# Side-chain replacements in a nanobody against ribosomal protein bS6

Target, small ribosomal subunit protein bS6 from Nitrospirota: MNFYETAVILNPNSSENEMKSAIDKISSLITSNGGEILKIDNWGKRKLSYELNKQKYGLYIFFLFRSPAGTIRKIEDYFKVYDIVVKFLVIRLSKPQIATIPKNLFGDAPVNPDDINKVKEG

Starting nanobody: QVQLVETGGGLVQAGGSLRLSCATSGFTEVIYLAGWYRQAPGKERELVASIEGLVRINYADSVKGRFTISRDNAKNTISLEMNSLKPDDTAVYYCNIRPLDRPGESNWGQGTQVTVSS

Backbone model:
Amino acid sequence: MNFYETAVILNPNSSENEMKSAIDKISSLITSNGGEILKIDNWGKRKLSYELNKQKYGLYIFFLFRSPAGTIRKIEDYFKVYDIVVKFLVIRLSKPQIATIPKNLFGDAPVNPDDINKVKEG
Amino acid sequence: QVQLVETGGGLVQAGGSLRLSCATSGFTEVIYLAGWYRQAPGKERELVASIEGLVRINYADSVKGRFTISRDNAKNTISLEMNSLKPDDTAVYYCNIRPLDRPGESNWGQGTQVTVSS
Repeated sequence: MNFYETAVILNPNSSENEMKSAIDKISSLITSNGGEILKIDNWGKRKLSYELNKQKYGLYIFFLFRSPAGTIRKIEDYFKVYDIVVKFLVIRLSKPQIATIPKNLFGDAPVNPDDINKVKEG
Repeated sequence: QVQLVETGGGLVQAGGSLRLSCATSGFTEVIYLAGWYRQAPGKERELVASIEGLVRINYADSVKGRFTISRDNAKNTISLEMNSLKPDDTAVYYCNIRPLDRPGESNWGQGTQVTVSS
């Protein structure tokens, strides 16, 4: 099990329903391939560092999750063909970074790096 | 041109509170790594608190339980709430930010003085 943060940047003209549908699809892809979502956060419309597909803005959705390593390939392959996704970034967290995750995201289990891989049941 | 402006510093008695704020000008990109650093006279600049990614927060041991870092994603601002201040917290406080897709690009403010009297 590895821990990841993923920024998914959606078309800035996406409707609320399209955004919710994208979040649901990405979530299902993670969970159906052995992953567990710890947090999702919508950061809204933000200016891009550089123009992409003639867009100066994007809708930023962040996912914090854990999954087997093979799941990442499947997620990336999906992003490449999903029209609403303008850009994505996947960051694999290091052991020190995992230690800084708020423990309330794991329920009552401690957020000890040595214990993180042992917290599999809710 | 990106500019960072720290505010909220000043003189306060020990045990008091201050709230620092870091406002960005001309920066609307996503802030992935943000932190507050401090430098007392004759000392090295040290990390006080940082927020990385979605929810990953780190504090220096000397400020744990007393200081709280926060980020307002809508305003692209970073704050540091400082409680139970001690004379040893006296320093110039700087904010630092790094954008999501250019993490090597470090942006610093000019600093704000915090003075805690005994």

The site centred on the target's strands, where Trp43, Tyr60, Phe62, Leu89 and Ile91 offered nonpolar surface among charged residues such as Glu5, Lys47 and Lys87. The binder's CDR1 lay against target Trp43 and Phe62, its CDR2 stretched from target Glu5 to a helix bearing Gln97 and Thr100, and its CDR3 reached target Ser49, Lys87 and Leu89. Numbering is sequential along each chain and follows no antibody scheme.

Every structure and effect described here was computed, and none was measured. Each variant was compared with the reference, the best design up to that point.

## T28I/V30G

The T28I/V30G variant was predicted to bind less well than the reference. Binder Thr28 had rested on target Lys47, and binder Val30 on target Trp43, Arg46 and Tyr60. The variant could not be placed reliably. Glycine removes nonpolar bulk and loosens a loop, a plausible cost here, but the two replacements could not be judged separately.

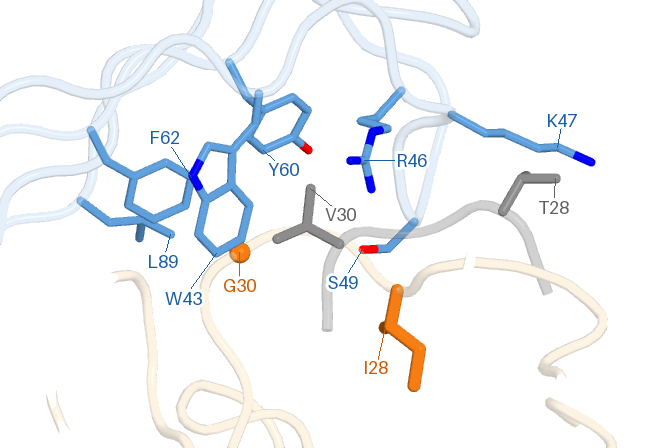
T28I/V30G laid onto the earlier pose, with old side chains gray, new ones orange and target residues, including Trp43, Lys47 and Tyr60, blue. Here and below, any dashes link polar atoms that lie close in one sampled model; a bond that most other predictions lack is treated as absent in the text.

## L54Y

Modelled affinity after L54Y stood below that of the reference. Binder Leu54 had hydrogen-bonded through its backbone to target Glu5 and packed against target Lys39, Asp41, Trp43 and Phe62. No dependable pose emerged with tyrosine, whose rigid ring may have been too bulky for that space.

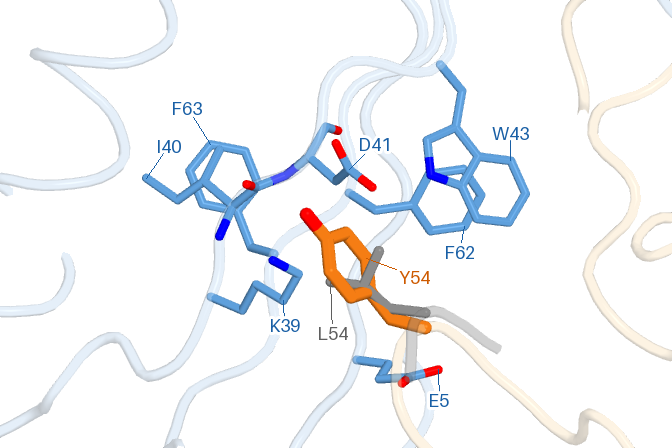
L54Y laid onto the earlier pose, near target Lys39, Asp41, Trp43 and Phe62.

## G53D

Against the target, the G53D form was expected to perform worse than the reference. Binder Gly53 had only grazed target Glu5 and Trp43, and the variant's binding geometry was uncertain. Aspartate may have crowded the loop or brought negative charge too near target Glu5.

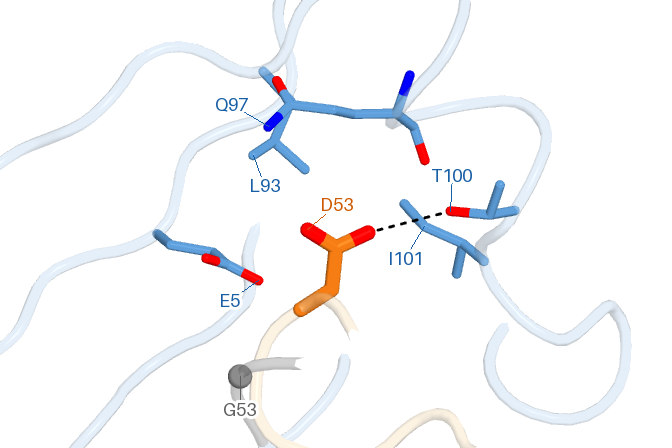
G53D with target Glu5, Leu93 and Gln97.

## I57S

I57S made the nanobody bind no differently in the prediction. Isoleucine and serine alike made only glancing contact with target Thr100, although binder Arg56 lost its packing on target Gln97. Position 57 appeared to contribute little directly, and the starting design remained the reference.

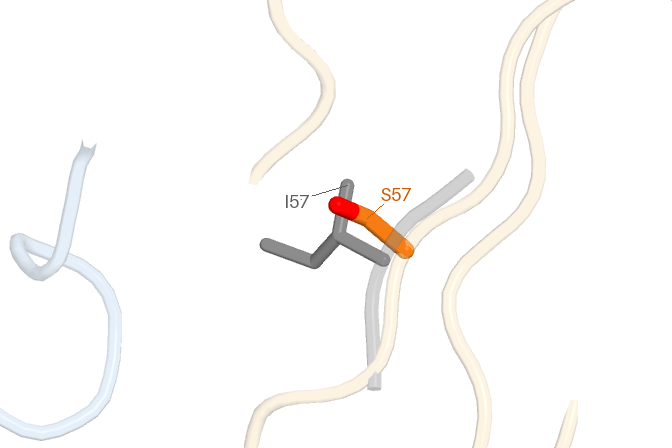
I57S, with no target residue close enough to be drawn.

## L54M

Introducing L54M gave tighter predicted binding. Binder Met54 kept the backbone hydrogen bond to target Glu5 and the packing on target Lys39, Asp41 and Phe62. It gave up target Trp43 but added packing on Glu5, Ile40, Phe63 and Leu64. Nearby, binder Glu29 shifted from target Ser49 to Lys47.

Methionine is unbranched and flexible, which probably let it settle along the strands where leucine could not reach and tyrosine would not fit. This variant became the reference.

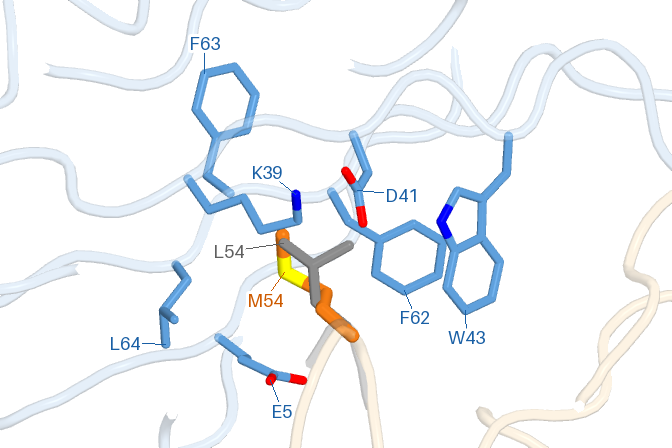
L54M among target Glu5, Phe62, Phe63 and Leu64.

## E29Y

The E29Y variant underperformed the reference in computed binding. Binder Glu29 had lain against target Lys47, whereas tyrosine lay against target Ser49. Hydrogen bonds appeared elsewhere, but binder Asp101 lost its salt bridge to target Lys87, and binder Val55 and Arg56 lost some packing. An acid may have suited the neighbourhood of target Lys47 better, though the more distant losses could also have mattered.

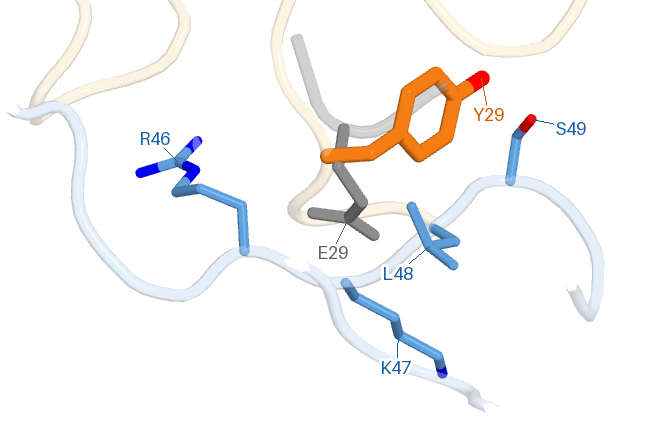
E29Y beside target Arg46, Lys47, Leu48 and Ser49.

## Y32K

Predicted affinity after Y32K fell far below that of the reference. Binder Tyr32 had done two jobs, hydrogen-bonding to target Glu5 while packing on target Phe62 and Ile91. With lysine, the complex could not be modelled with confidence. A charge complementary to Glu5 was apparently no substitute for a ring against this nonpolar surface.

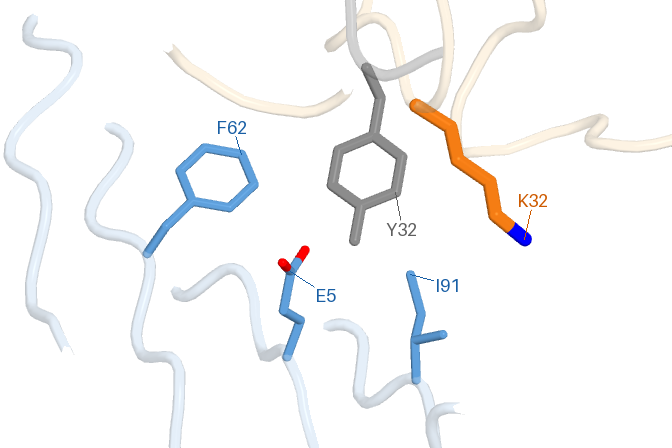
Y32K laid onto the earlier pose, with target Glu5, Phe62 and Ile91.

## L100I

The L100I form was predicted to perform on a par with the reference. Binder Leu100 had touched target Tyr60, Phe62 and Leu89, and isoleucine kept the last two while exchanging Tyr60 for Ile91. The patch seemed to accept either aliphatic isomer. Leucine was retained.

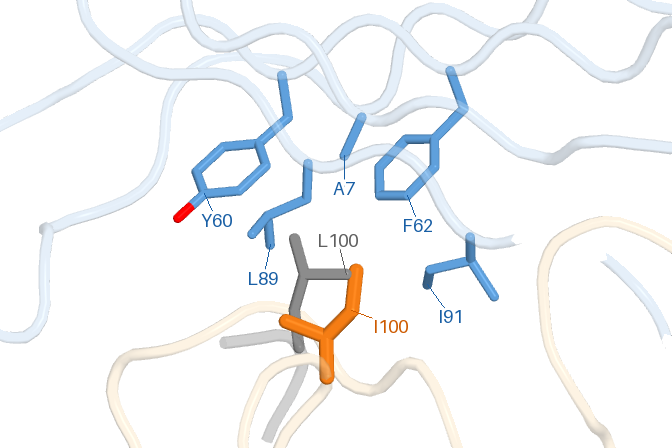
L100I facing target Tyr60, Phe62, Leu89 and Ile91.

## F27E

F27E made the nanobody bind better in the model. Binder Phe27 had had no consistent contact with the target, whereas glutamate both packed against and hydrogen-bonded to target Tyr57. Binder Asn76 also gained packing on target Arg46. A carboxylate is a good acceptor for a phenolic hydroxyl, and this extension of the interface probably explained the gain. The replacement was carried forward.

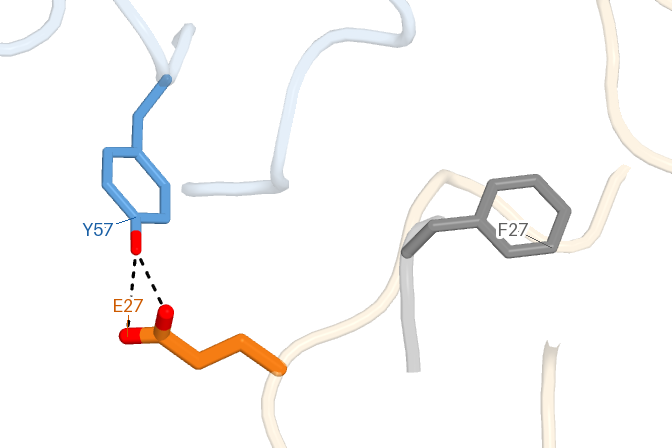
F27E beside target Tyr57, with the old binder laid onto the new pose.

## D101E

With D101E, the calculation showed tighter binding. Binder Asp101 had formed a salt bridge with target Lys87 and a hydrogen bond to target Ser49. Glutamate kept the bridge, packed on Ser49 and hydrogen-bonded to target Tyr60, while binder Glu29 took up a hydrogen bond to Ser49.

The extra methylene probably let the same charge reach both Lys87 and Tyr60, outweighing packing lost at binder Tyr32 and Asn76. This variant became the reference.

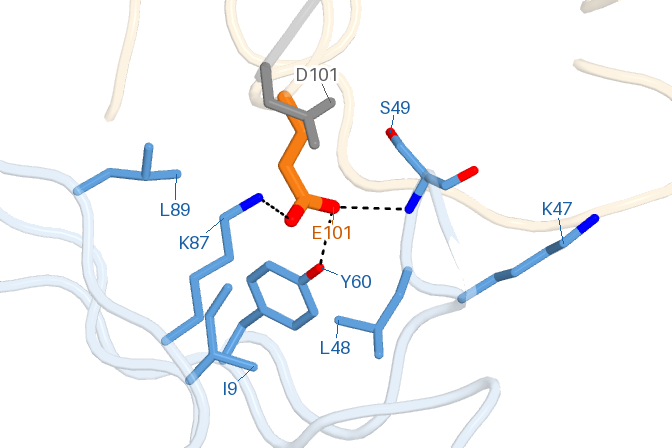
D101E with target Ser49, Tyr60 and Lys87.

## N58K/P99L

The N58K/P99L variant was predicted to outperform the reference. Binder Asn58 had merely brushed target Thr100, and the longer lysine packed against it. Neither proline nor leucine at binder position 99 held a lasting contact. Binder Glu101 gained packing on target Tyr60, while binder Thr28 lost a backbone hydrogen bond to target Lys47.

The benefit could have come from the lysine's reach, from freeing the CDR3 backbone of proline, or from both. The two replacements were kept together.

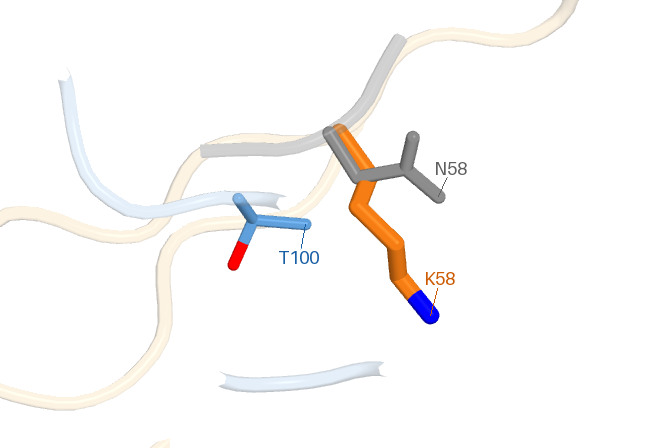
N58K beside target Thr100.

## Y32R/E52A

Computed affinity after Y32R/E52A stood far below that of the reference. Binder Arg32 retained packing on target Ile91 but lost tyrosine's contact with target Phe62 and its hydrogen bond to target Glu5. Binder Ala52 could not make the hydrogen bond from Glu52 to target Gln97. In addition, binder Arg102 came near the like charge of target Lys47. The result echoed Y32K, but the share due to each replacement was unknown.

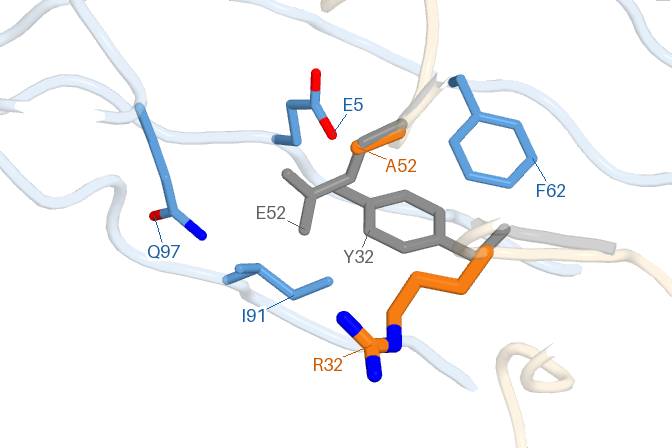
Y32R/E52A with target Glu5, Phe62, Ile91 and Gln97.

## L100R

The L100R form was expected to perform much worse than the reference. Binder Leu100 had sat on target Tyr60, Phe62 and Leu89, and arginine left the complex without a credible pose. Burying a long, charged side chain against this hydrophobic patch would probably carry a heavy desolvation cost.

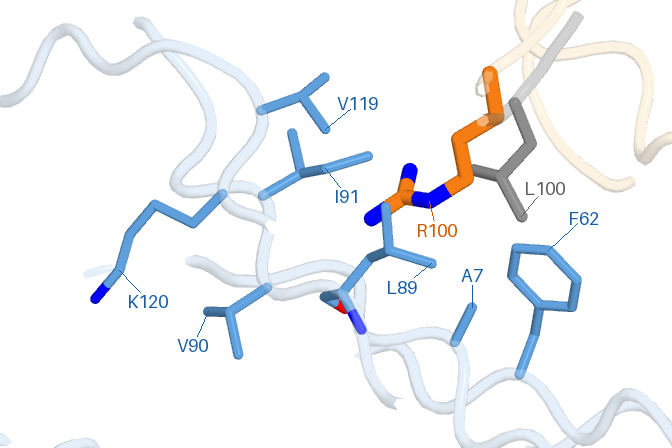
L100R laid onto the earlier pose, near target Ala7, Phe62, Leu89 and Ile91.

## E101K

E101K made the nanobody a weaker predicted binder. Binder Lys101 packed on target Leu89 but lost glutamate's contacts with target Ser49 and Tyr60. The salt bridge to target Lys87 gave way to two positive charges close together. Since both acids had formed that bridge, negative charge appeared to be what this position needed.

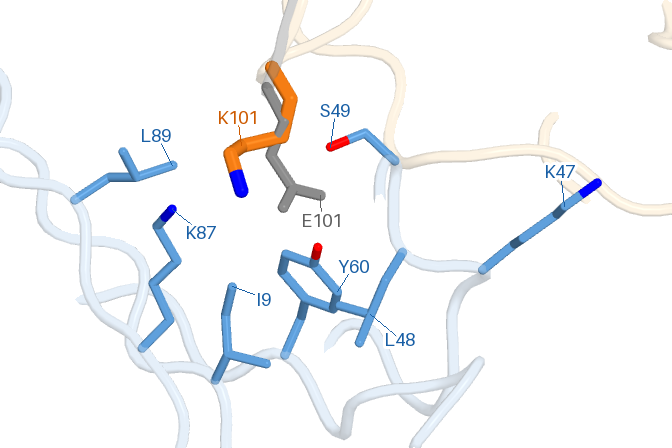
E101K with target Tyr60, Lys87 and Leu89.

## L100Y

Introducing L100Y gave much looser modelled binding. Binder Tyr100 kept leucine's contacts with target Phe62 and Leu89, lost target Tyr60, and reached target Ala7 and Ile91. However, binder Tyr32 lost its hydrogen bond to target Glu5 and its packing on target Phe62. The larger ring seems to have displaced this neighbour, so its own new contacts came at the expense of more valuable ones.

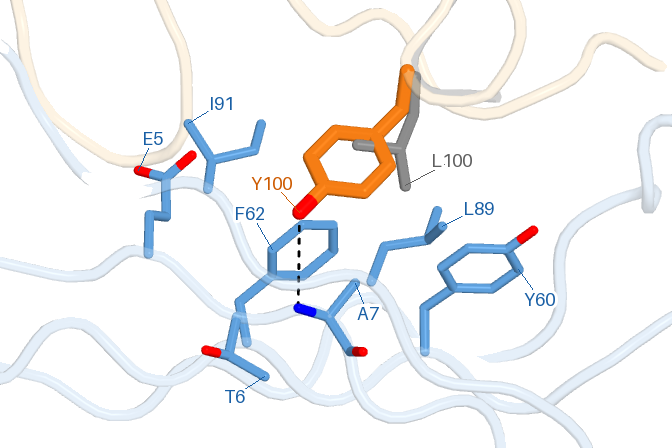
L100Y among target Ala7, Phe62, Leu89 and Ile91.

## Y32N

The Y32N variant's predicted binding fell short of the reference's. Binder Asn32 only skimmed target Glu5 and Ile91, with none of tyrosine's hydrogen bonding to Glu5 or packing on target Phe62. Asparagine was probably too short for either job. The loss was milder than with lysine, suggesting that leaving this space underfilled cost less than placing a charge in it.

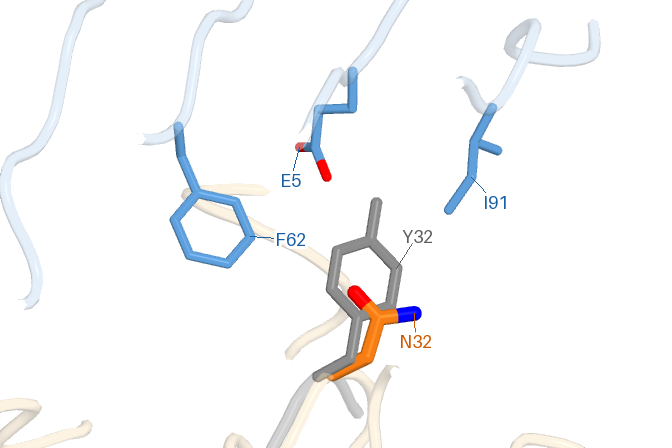
Y32N with target Glu5, Phe62 and Ile91.

## M54F/R56I

Expected affinity after M54F/R56I lay far below that of the reference. Binder Phe54 kept the backbone hydrogen bond to target Glu5 and touched target Trp43, but lost methionine's packing on target Glu5, Ile40, Phe62, Phe63 and Leu64. Binder Ile56 still met target Leu93 and Gln97, but lacked arginine's salt bridge to Glu5 and its reach to target Thr100 and Ile101. Either change could have been costly, and their effects were not separated.

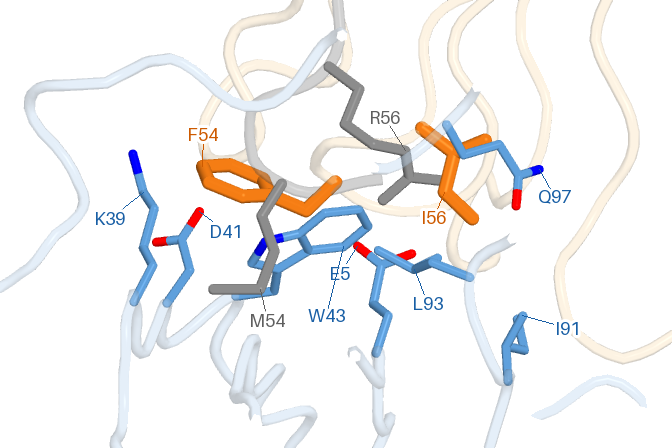
M54F/R56I with target Glu5, Trp43, Leu93 and Gln97.

## The resulting design and what the target favored

The best design carried F27E/L54M/N58K/P99L/D101E. It was predicted to bind far better than the starting nanobody, with a confidently modelled interface.

Its sequence: QVQLVETGGGLVQAGGSLRLSCATSGETEVIYLAGWYRQAPGKERELVASIEGMVRIKYADSVKGRFTISRDNAKNTISLEMNSLKPDDTAVYYCNIRLLERPGESNWGQGTQVTVSS

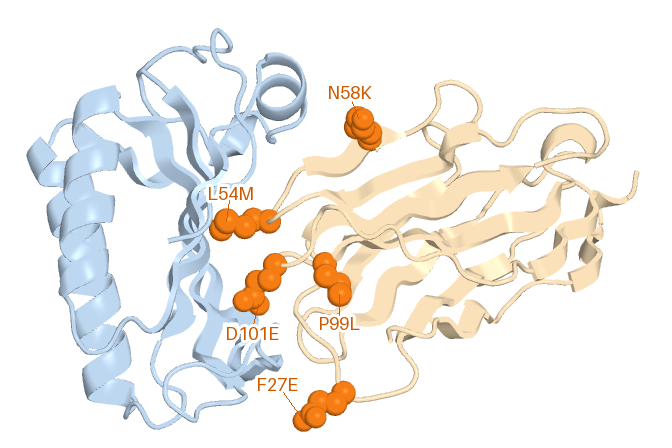
The whole final complex, with the target pale blue, the binder pale orange and side chains differing from the start as orange spheres.

The predictions favored a closely fitted nonpolar centre around target Phe62. It was covered by binder Tyr32, whose hydroxyl also reached target Glu5, by a flexible methionine at binder position 54, and by leucine or isoleucine at binder position 100. Binder Val30 and Arg56, the latter paired with target Glu5, also lay in this interface, although each was replaced only alongside another residue.

Around that centre, the predictions favored glutamates at binder position 101, for target Lys87 and Tyr60, at 27, for target Tyr57, and at 29, near target Lys47. Binder Lys58 and Leu99 were supported only as a pair, and binder position 57 tolerated serine.

The predictions argued against positive charge at binder positions 32, 100 and 101, aspartate in place of binder Gly53, a short polar residue at 32, and aromatic rings at 29, 54 or 100.